# Reshaping a nanobody against a cyclophilin-like protein

The starting design is a 122-residue nanobody that rests all three of its binding loops, the CDRs, on a mostly loop-built surface. Its target is a cyclophilin-like protein from Bacillales, possibly one domain of a longer chain. All structures and binding effects here are computed estimates, untested by experiment.

Target: MIPIHIIVGGSTFTATLNNNETTQALIAQFPMTIQMKELNGLEKYNDLPEELPAASTERPETIHAGEIMSWSGNTLVLFYQTFSNSYGGYVLLGSVDDPSNLAATLGSGHVQVTWSLAE

Starting design: QVQLQESGGGLVQAGGSLRLSCAVSGSISSIGIMDWYRQAPGKQRELVASLLGKDNTVYADSVKGRFTITRDNAKNTVYLQMNSLKPEDTAVYYCHAIDKDYYLYRGEYEYWGQGTQVTVSS

Computed backbone of the complex, before any changes:
């Protein structure tokens, strides 16, 4: 498990990533400050410059607030709502440890997010 | 709109090979994911192979080392090369795509082909 920080405005969220080829490729780009675009009131995303390798994909029945995934090779997704999902092609990367204030902190629009190793 | 047309199915002896084709009409540059699924009689549809982005491929454990998914962008076609076929590979094979641009707009964004039958005789 790889501890990371997700920093939004003045707030730091702790999160935990799985340790696999996908997450190793992701953290090789850390630290990074990126604009996370709003999608559907459920998630923020960014299309990374490099694709992340994957061994498997999932079609989860429920996506939970705080879950971190990739999609379509290079799309990093941070979910901030819990909802019934019908989409496949996700790769689970990890989750925010306590997502209780995540939605409020991320807000309704596009938002700048810093991703870094926790050390 | 994206439309998917499968071809290349048929009857083959165990140990043989088939190559399935999925011709894509419409804007292929907006496709986020291209997949092959299969459904055997009395079973649920299952993922066989995915092409994620440009180079990432994912396979079901039951087909790893035997099946290969590829894309030919010049022909707007996705292929599934199936080698060392077994009777348990018998199914209807479906091409499936998720439109990346439609994903962003909450419209219809998954597209399915009509399916092509593959029958592997023992």
């Amino acid at each position: 498990m790889i501890p990371i920080h997700i920093i939004v405005g003045g707030s730091t969220f702790t999160a935990t990533l799985n340790n696999n080829e996908t997450t190793q490729a992701l953290i090789a780009q850390f630290p990074m400050t990126i604009q996370m675009k709003e999608l559907n009131g459920l998630e923020k995303y960014n299309d990374l410059p490099e694709e992340l390798p994957a061994a498997s994909t999932e079609r989860p029945e429920t996506i939970h607030a705080g879950e971190i995934m990739s999609w379509s090779g290079n799309t990093l997704v941070l979910f901030y709502q819990t909802f019934s999902n019908s989409y496949g092609g996700y790769v689970l990367l990890g989750s925010v440890d306590d997502p209780s204030n995540l939605a409020a902190t991320l807000g309704s629009g596009h938002v700048q997010v810093t991703w870094s190793l926790a050390e | 709109q994206v439309q998917l047309q499968e071809s290349g199915g048929g009857l083959v002896q165990a140990g043989g090979s088939l190559r399935l084709s999925c011709a894509v009409s419409g804007s292929i540059s907006s496709i986020g994911i291209m997949d092959w699924y299969r459904q055997a009689p009395g079973k649920q549809r299952e993922l066989v192979a995915s092409l994620l982005g440009k180079d990432n491929t994912v396979y079901a454990d039951s087909v790893k080392g035997r099946f290969t998914i590829t894309r030919d962008n010049a022909k707007n076609t996705v292929y599934l090369q199936m080698n060392s076929l077994k009777p348990e590979d018998t199914a209807v094979y479906y091409c499936h795509a998720i439109d990346k641009d439609y994903y962003l707009y909450r419209g219809e964004y998954e597209y399915w082909g009509q399916g092509t039958q593959v029958t592997v005789s023992s």

Numbering is sequential along each chain, with no antibody scheme, and residues are the nanobody's unless marked as the target's. CDR1 lies against target W71, S72 and G89, while CDR2 follows target residues 51 to 57. CDR3 reaches target W71 and Y87, and its E110 forms a salt bridge with target R59. Each design is made from, and compared with, the best so far, called the template.

## The CDR3 loop

Y109G removes a ring that only grazes target Y87. Is this design predicted to bind more tightly than the start?

Result: Yes, more tightly, and it becomes the template. G109 makes no steady contact, Y103 loses its hydrogen bond to target E43, and R106 leaves target N40. The contacts do not explain the gain, though glycine may let the loop settle more comfortably.

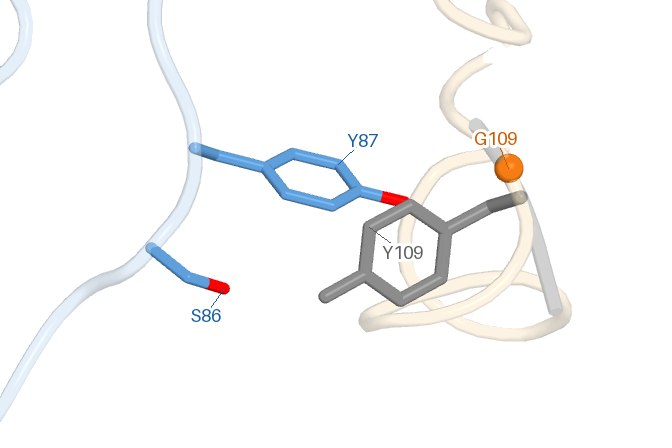
Y109G near target S86 and Y87, with the old side chain in gray, the new residue in orange and the target in blue. Here and below, any dashes link polar atoms that lie close in one sampled model; a bond that most other predictions lack is treated as absent in the text.

Y105L and G109L put leucine at two positions without steady target contacts. Would this design be expected to outcompete the template?

Result: No, it would plausibly lose by a wide margin. No reliable pose emerges. Either swap might disturb the shape of CDR3.

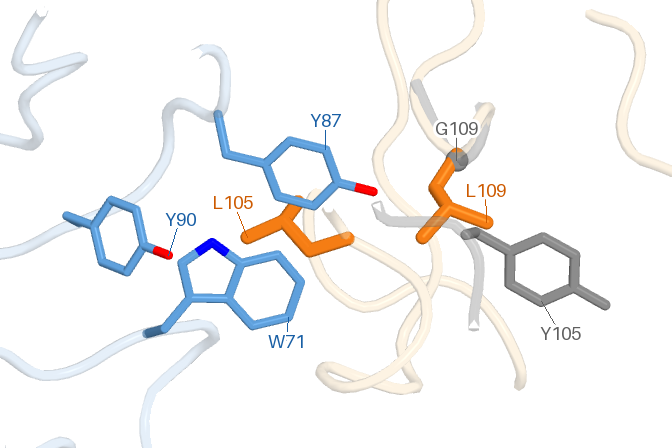
Y105L and G109L laid onto the earlier pose, near target W71, Y87 and Y90.

## CDR2 and its neighbouring loops

N56T changes a CDR2 residue that hydrogen-bonds to the backbone of target L52 and A54 and rests on target P53. Alongside it, Y102F trims a ring that brushes target Y87. Would the design lose grip in the model?

Result: No, its predicted grip tightens greatly, and both swaps enter the template. T56 keeps the contacts with target L52 and P53 and bonds to target E51 through both backbone and side chain. F102 has no steady contact, while the nanobody's L52 gains target S72 and E110 gains target Y87. Threonine's short reach may suit this edge, although neither swap is tested alone.

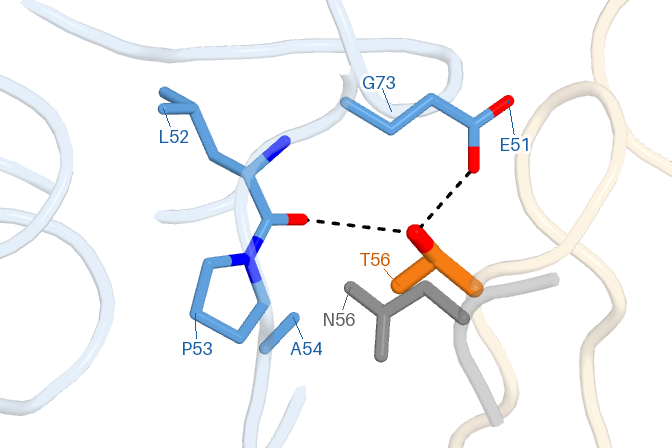
N56T beside target E51, L52, P53 and A54.

D99P replaces a CDR3 aspartate that has no steady target contact. Is predicted binding preserved?

Result: Yes, essentially preserved, and the template stays. P99 skims target W71, and E110 slips off target Y87. The backbone here apparently accepts proline's constraint.

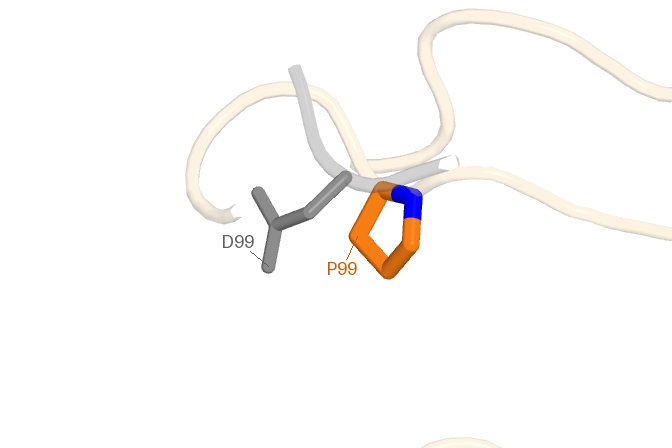
D99P, with no target residue close enough to draw.

I33V shortens a CDR1 side chain lying on target W71 and G89. With it, T56N replaces the threonine that contacts target E51, L52 and P53. Is the pair predicted to be favourable?

Result: No, unfavourable. V33 keeps both partners, but N56 bonds to the backbone of target L52 and A54 without holding target E51. The nanobody's L52, V58 and E110 each lose a contact too. This fits a preference for threonine at 56, though valine may share the blame.

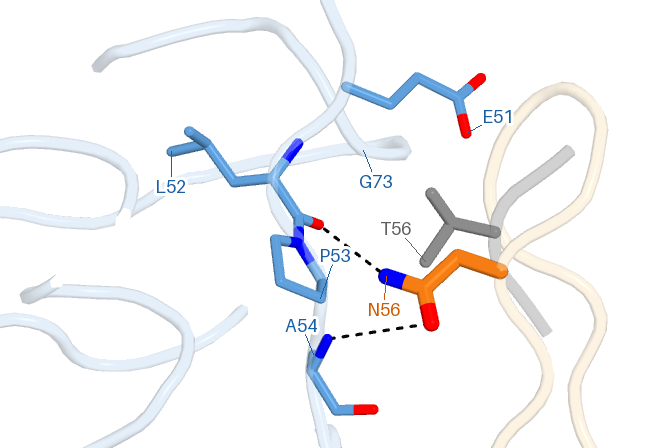
T56N beside target E51, L52, P53 and A54.

## Around target W71, S72 and E51

I33D puts an acid in place of the isoleucine on target W71 and G89. Is this design predicted to bind more tightly than the template?

Result: No, far less tightly, and its placement is uncertain. Pressing a charge against tryptophan probably strips away water without supplying a partner.

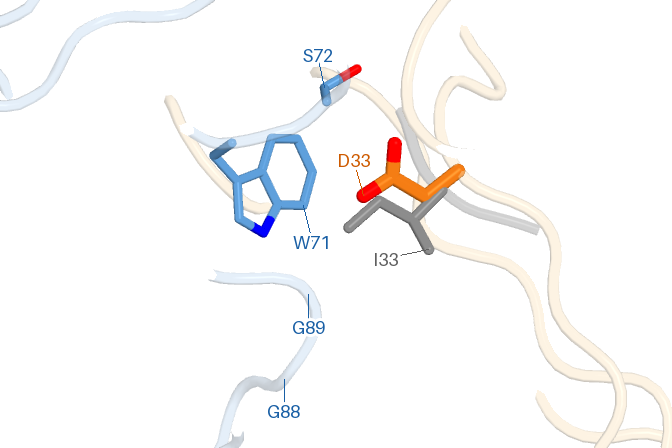
I33D laid onto the earlier pose, near target W71, S72 and G89.

L52Y enlarges the CDR2 leucine that sits against target T57 and S72. Would it be expected to outcompete the template?

Result: No, it would plausibly lose badly. The model finds no convincing pose, perhaps because the rigid ring overfills a space that suits leucine.

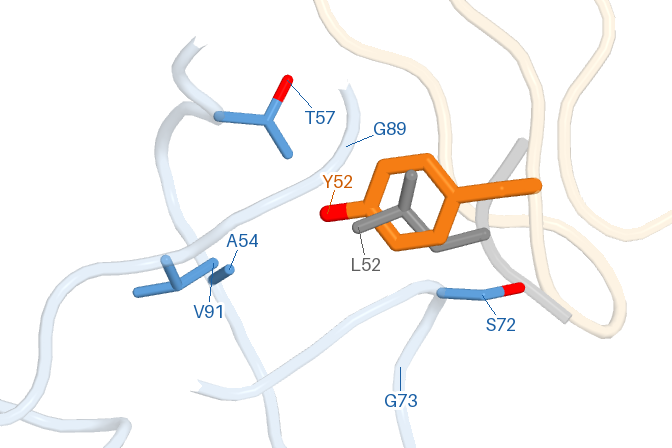
L52Y among target A54, T57, S72 and V91.

D55F removes an acid whose backbone bonds to target E51, close to that residue's matching charge. Y103H changes a CDR3 ring that now lacks steady contact. Would the design's predicted grip loosen?

Result: No, it stays about the same, so the template is kept. F55 retains the backbone bond and leans on target E51, T56 gains target A54, and H103 finds no steady partner. The like charges may cost little, unless the swaps offset each other.

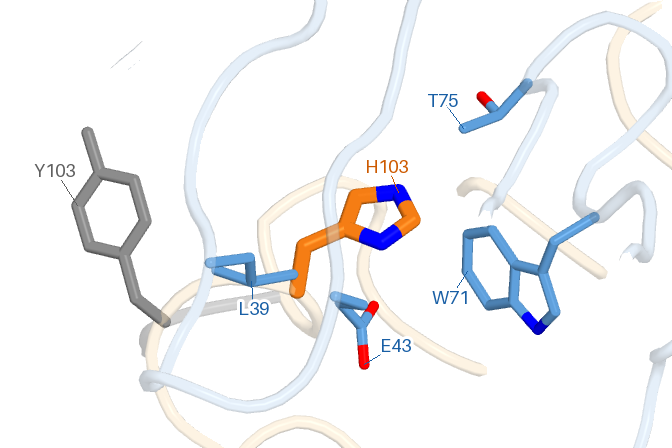
Y103H near target L39, E43 and W71, with the old binder laid onto the new pose.

G32L adds bulk to a CDR1 glycine whose backbone bonds to target S72, and F102M replaces a ring without steady contact. Is modelled binding preserved?

Result: No, it is greatly reduced. L32 loses the bond, M102 only brushes target Y87, and I98 shifts from target Y87 to G88. Crowding at 32 is a plausible cause, but the swaps are not separated.

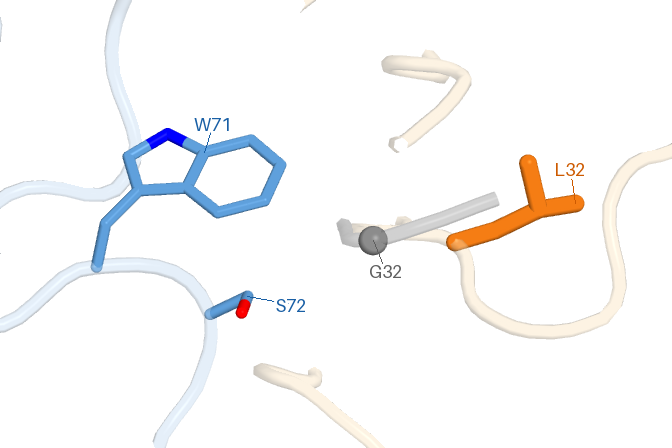
G32L beside target W71 and S72.

## CDR3 and the flanking contacts

Y105M replaces a ring that just reaches target N40. Is this a favourable change in the model?

Result: Neutral, and it is not carried forward. M105 lightly touches target L39 and N40, and L104 meets target Y45. The ring itself seems dispensable.

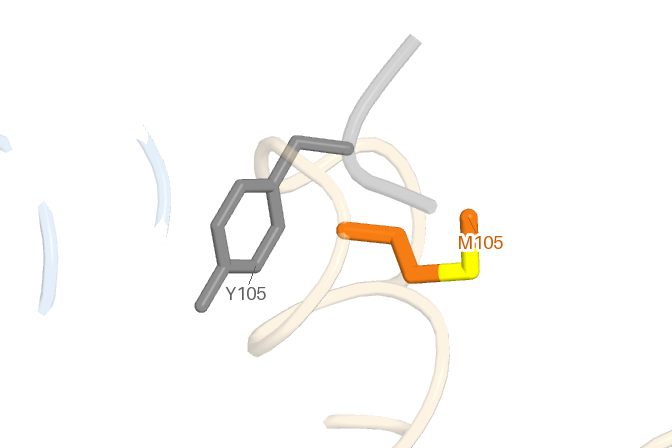
Y105M with the old binder laid onto the new pose and no target residue close enough to draw.

F102E and Y103F alter two neighbours that lack steady target contacts. Is this design predicted to bind more tightly than the template?

Result: No, about as tightly, and the template stands. E102 has no steady partner, F103 settles on target W71 and Y87, and K100 bonds to target N74. Extra contacts evidently need not bring a predicted gain.

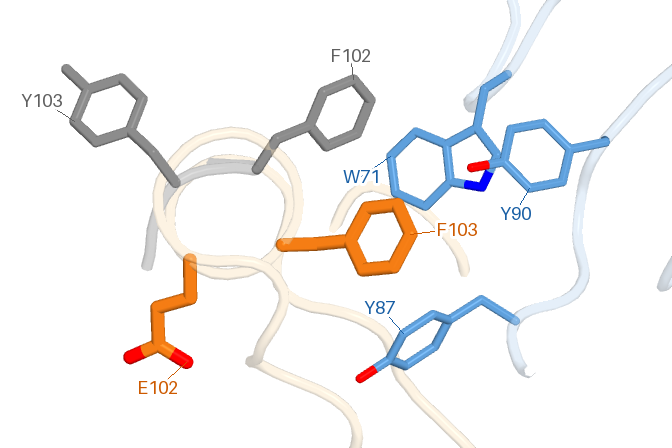
Y103F and F102E near target W71, Y87 and Y90, with the old binder laid onto the new pose.

G32A adds a methyl to the glycine bonded to target S72, while D99R reverses a charge that has no steady contact. Would the design be expected to outcompete the template?

Result: No, it would plausibly fall far behind. A32 keeps the bond and meets target W71, and R99 grazes that same ring, but T56 loses target L52 and P53. Added bulk at either position may tilt CDR2 away.

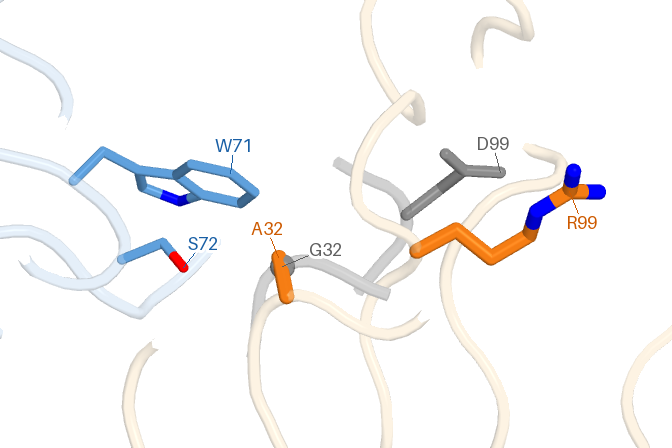
G32A and D99R near target W71 and S72.

D55G removes the side chain of a residue backbone-bonded to target E51. G109Y restores tyrosine where glycine now skims target Y87. Would the design lose grip in the model?

Result: Yes, its predicted grip loosens sharply. G55 keeps its bond and Y109 has no steady contact. Despite new contacts with target S72 and E51, T56 loses target L52 and P53, and V58 loses target A55. Undoing Y109G probably contributes, and a more flexible CDR2 may too.

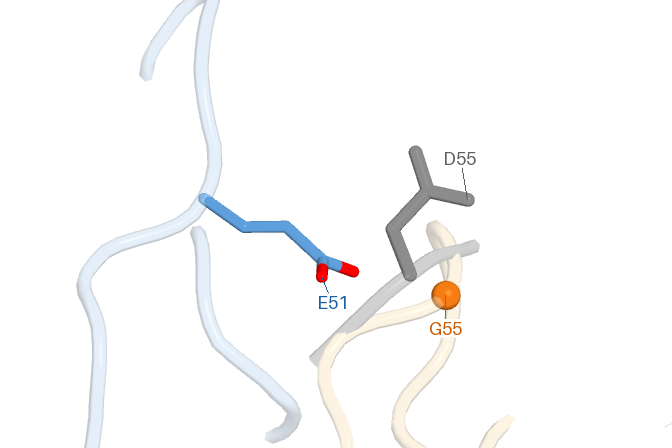
D55G beside target E51.

I98R puts a long, charged side chain where isoleucine nestles against target W71 and Y87. Is predicted binding preserved?

Result: No, it drops steeply, with no dependable pose. Arginine is probably too long and polar for this aromatic patch.

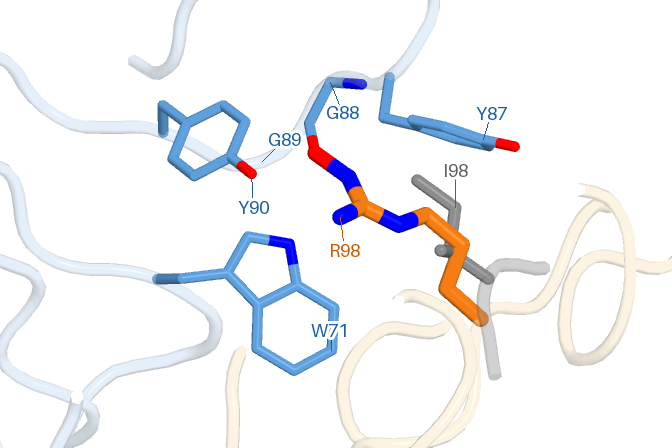
I98R among target W71, Y87, G88 and Y90.

Y105P again replaces the tyrosine at the fringe of target N40. Is the swap predicted to be favourable?

Result: No, strongly unfavourable, and the model cannot place the design with confidence. Since methionine is tolerated here, the likely trouble is proline's restricted backbone and missing amide hydrogen.

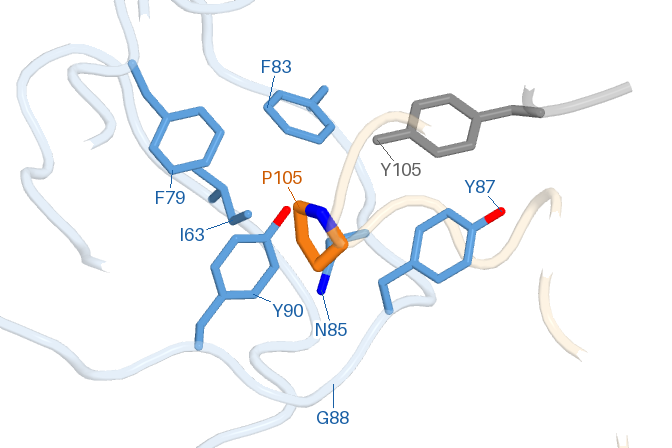
Y105P laid onto the earlier pose, with target F83, N85, Y87 and Y90.

K54W and D55E enlarge two residues whose backbones bond to target E51. Is this design predicted to bind more tightly than the template?

Result: No, about as tightly, so neither swap is kept. Both bonds survive, E55 rests against target E51 despite their like charges, and E110 leaves target Y87. Backbone seems to matter more than side chain here.

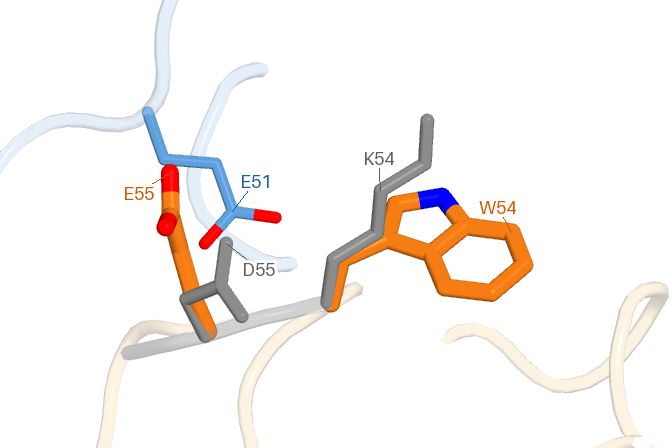
K54W and D55E beside target E51.

## What this target wants

The best design carries N56T, Y102F and Y109G. It is predicted to bind far better than the start, with moderate confidence in the modelled interface.

Final design: QVQLQESGGGLVQAGGSLRLSCAVSGSISSIGIMDWYRQAPGKQRELVASLLGKDTTVYADSVKGRFTITRDNAKNTVYLQMNSLKPEDTAVYYCHAIDKDFYLYRGEGEYWGQGTQVTVSS

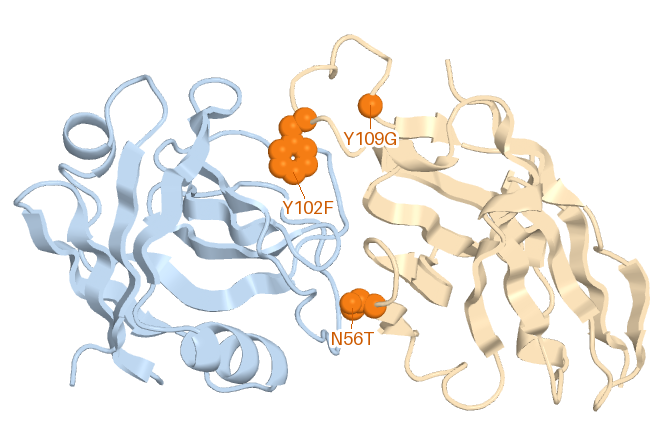
The whole final complex, with the target in pale blue, the binder in pale orange and side chains that differ from the start as orange spheres.

The predictions favor compact, nonpolar side chains at the core: I33 on target W71 and G89, I98 on target W71 and Y87, and the nanobody's L52 on target T57 and S72. Avoid charge at 33 or 98 and a bulky ring at 52.

Along CDR2, they favor backbone bonds from positions 54 to 56 to target E51, probably with threonine at 56, while V58 covers target A54 to S56. E110 and framework Y37 pair with target R59, though neither is varied.

The predictions also favor glycine at 109 and, less certainly, at 32, where larger residues appear only in paired swaps. Positions 54, 55, 102 and 103 accept some quite different side chains, without a predicted gain from those later swaps. Proline is tolerated at 99 but best avoided at 105, a sign that even a residue with little target contact may hold the loop in shape.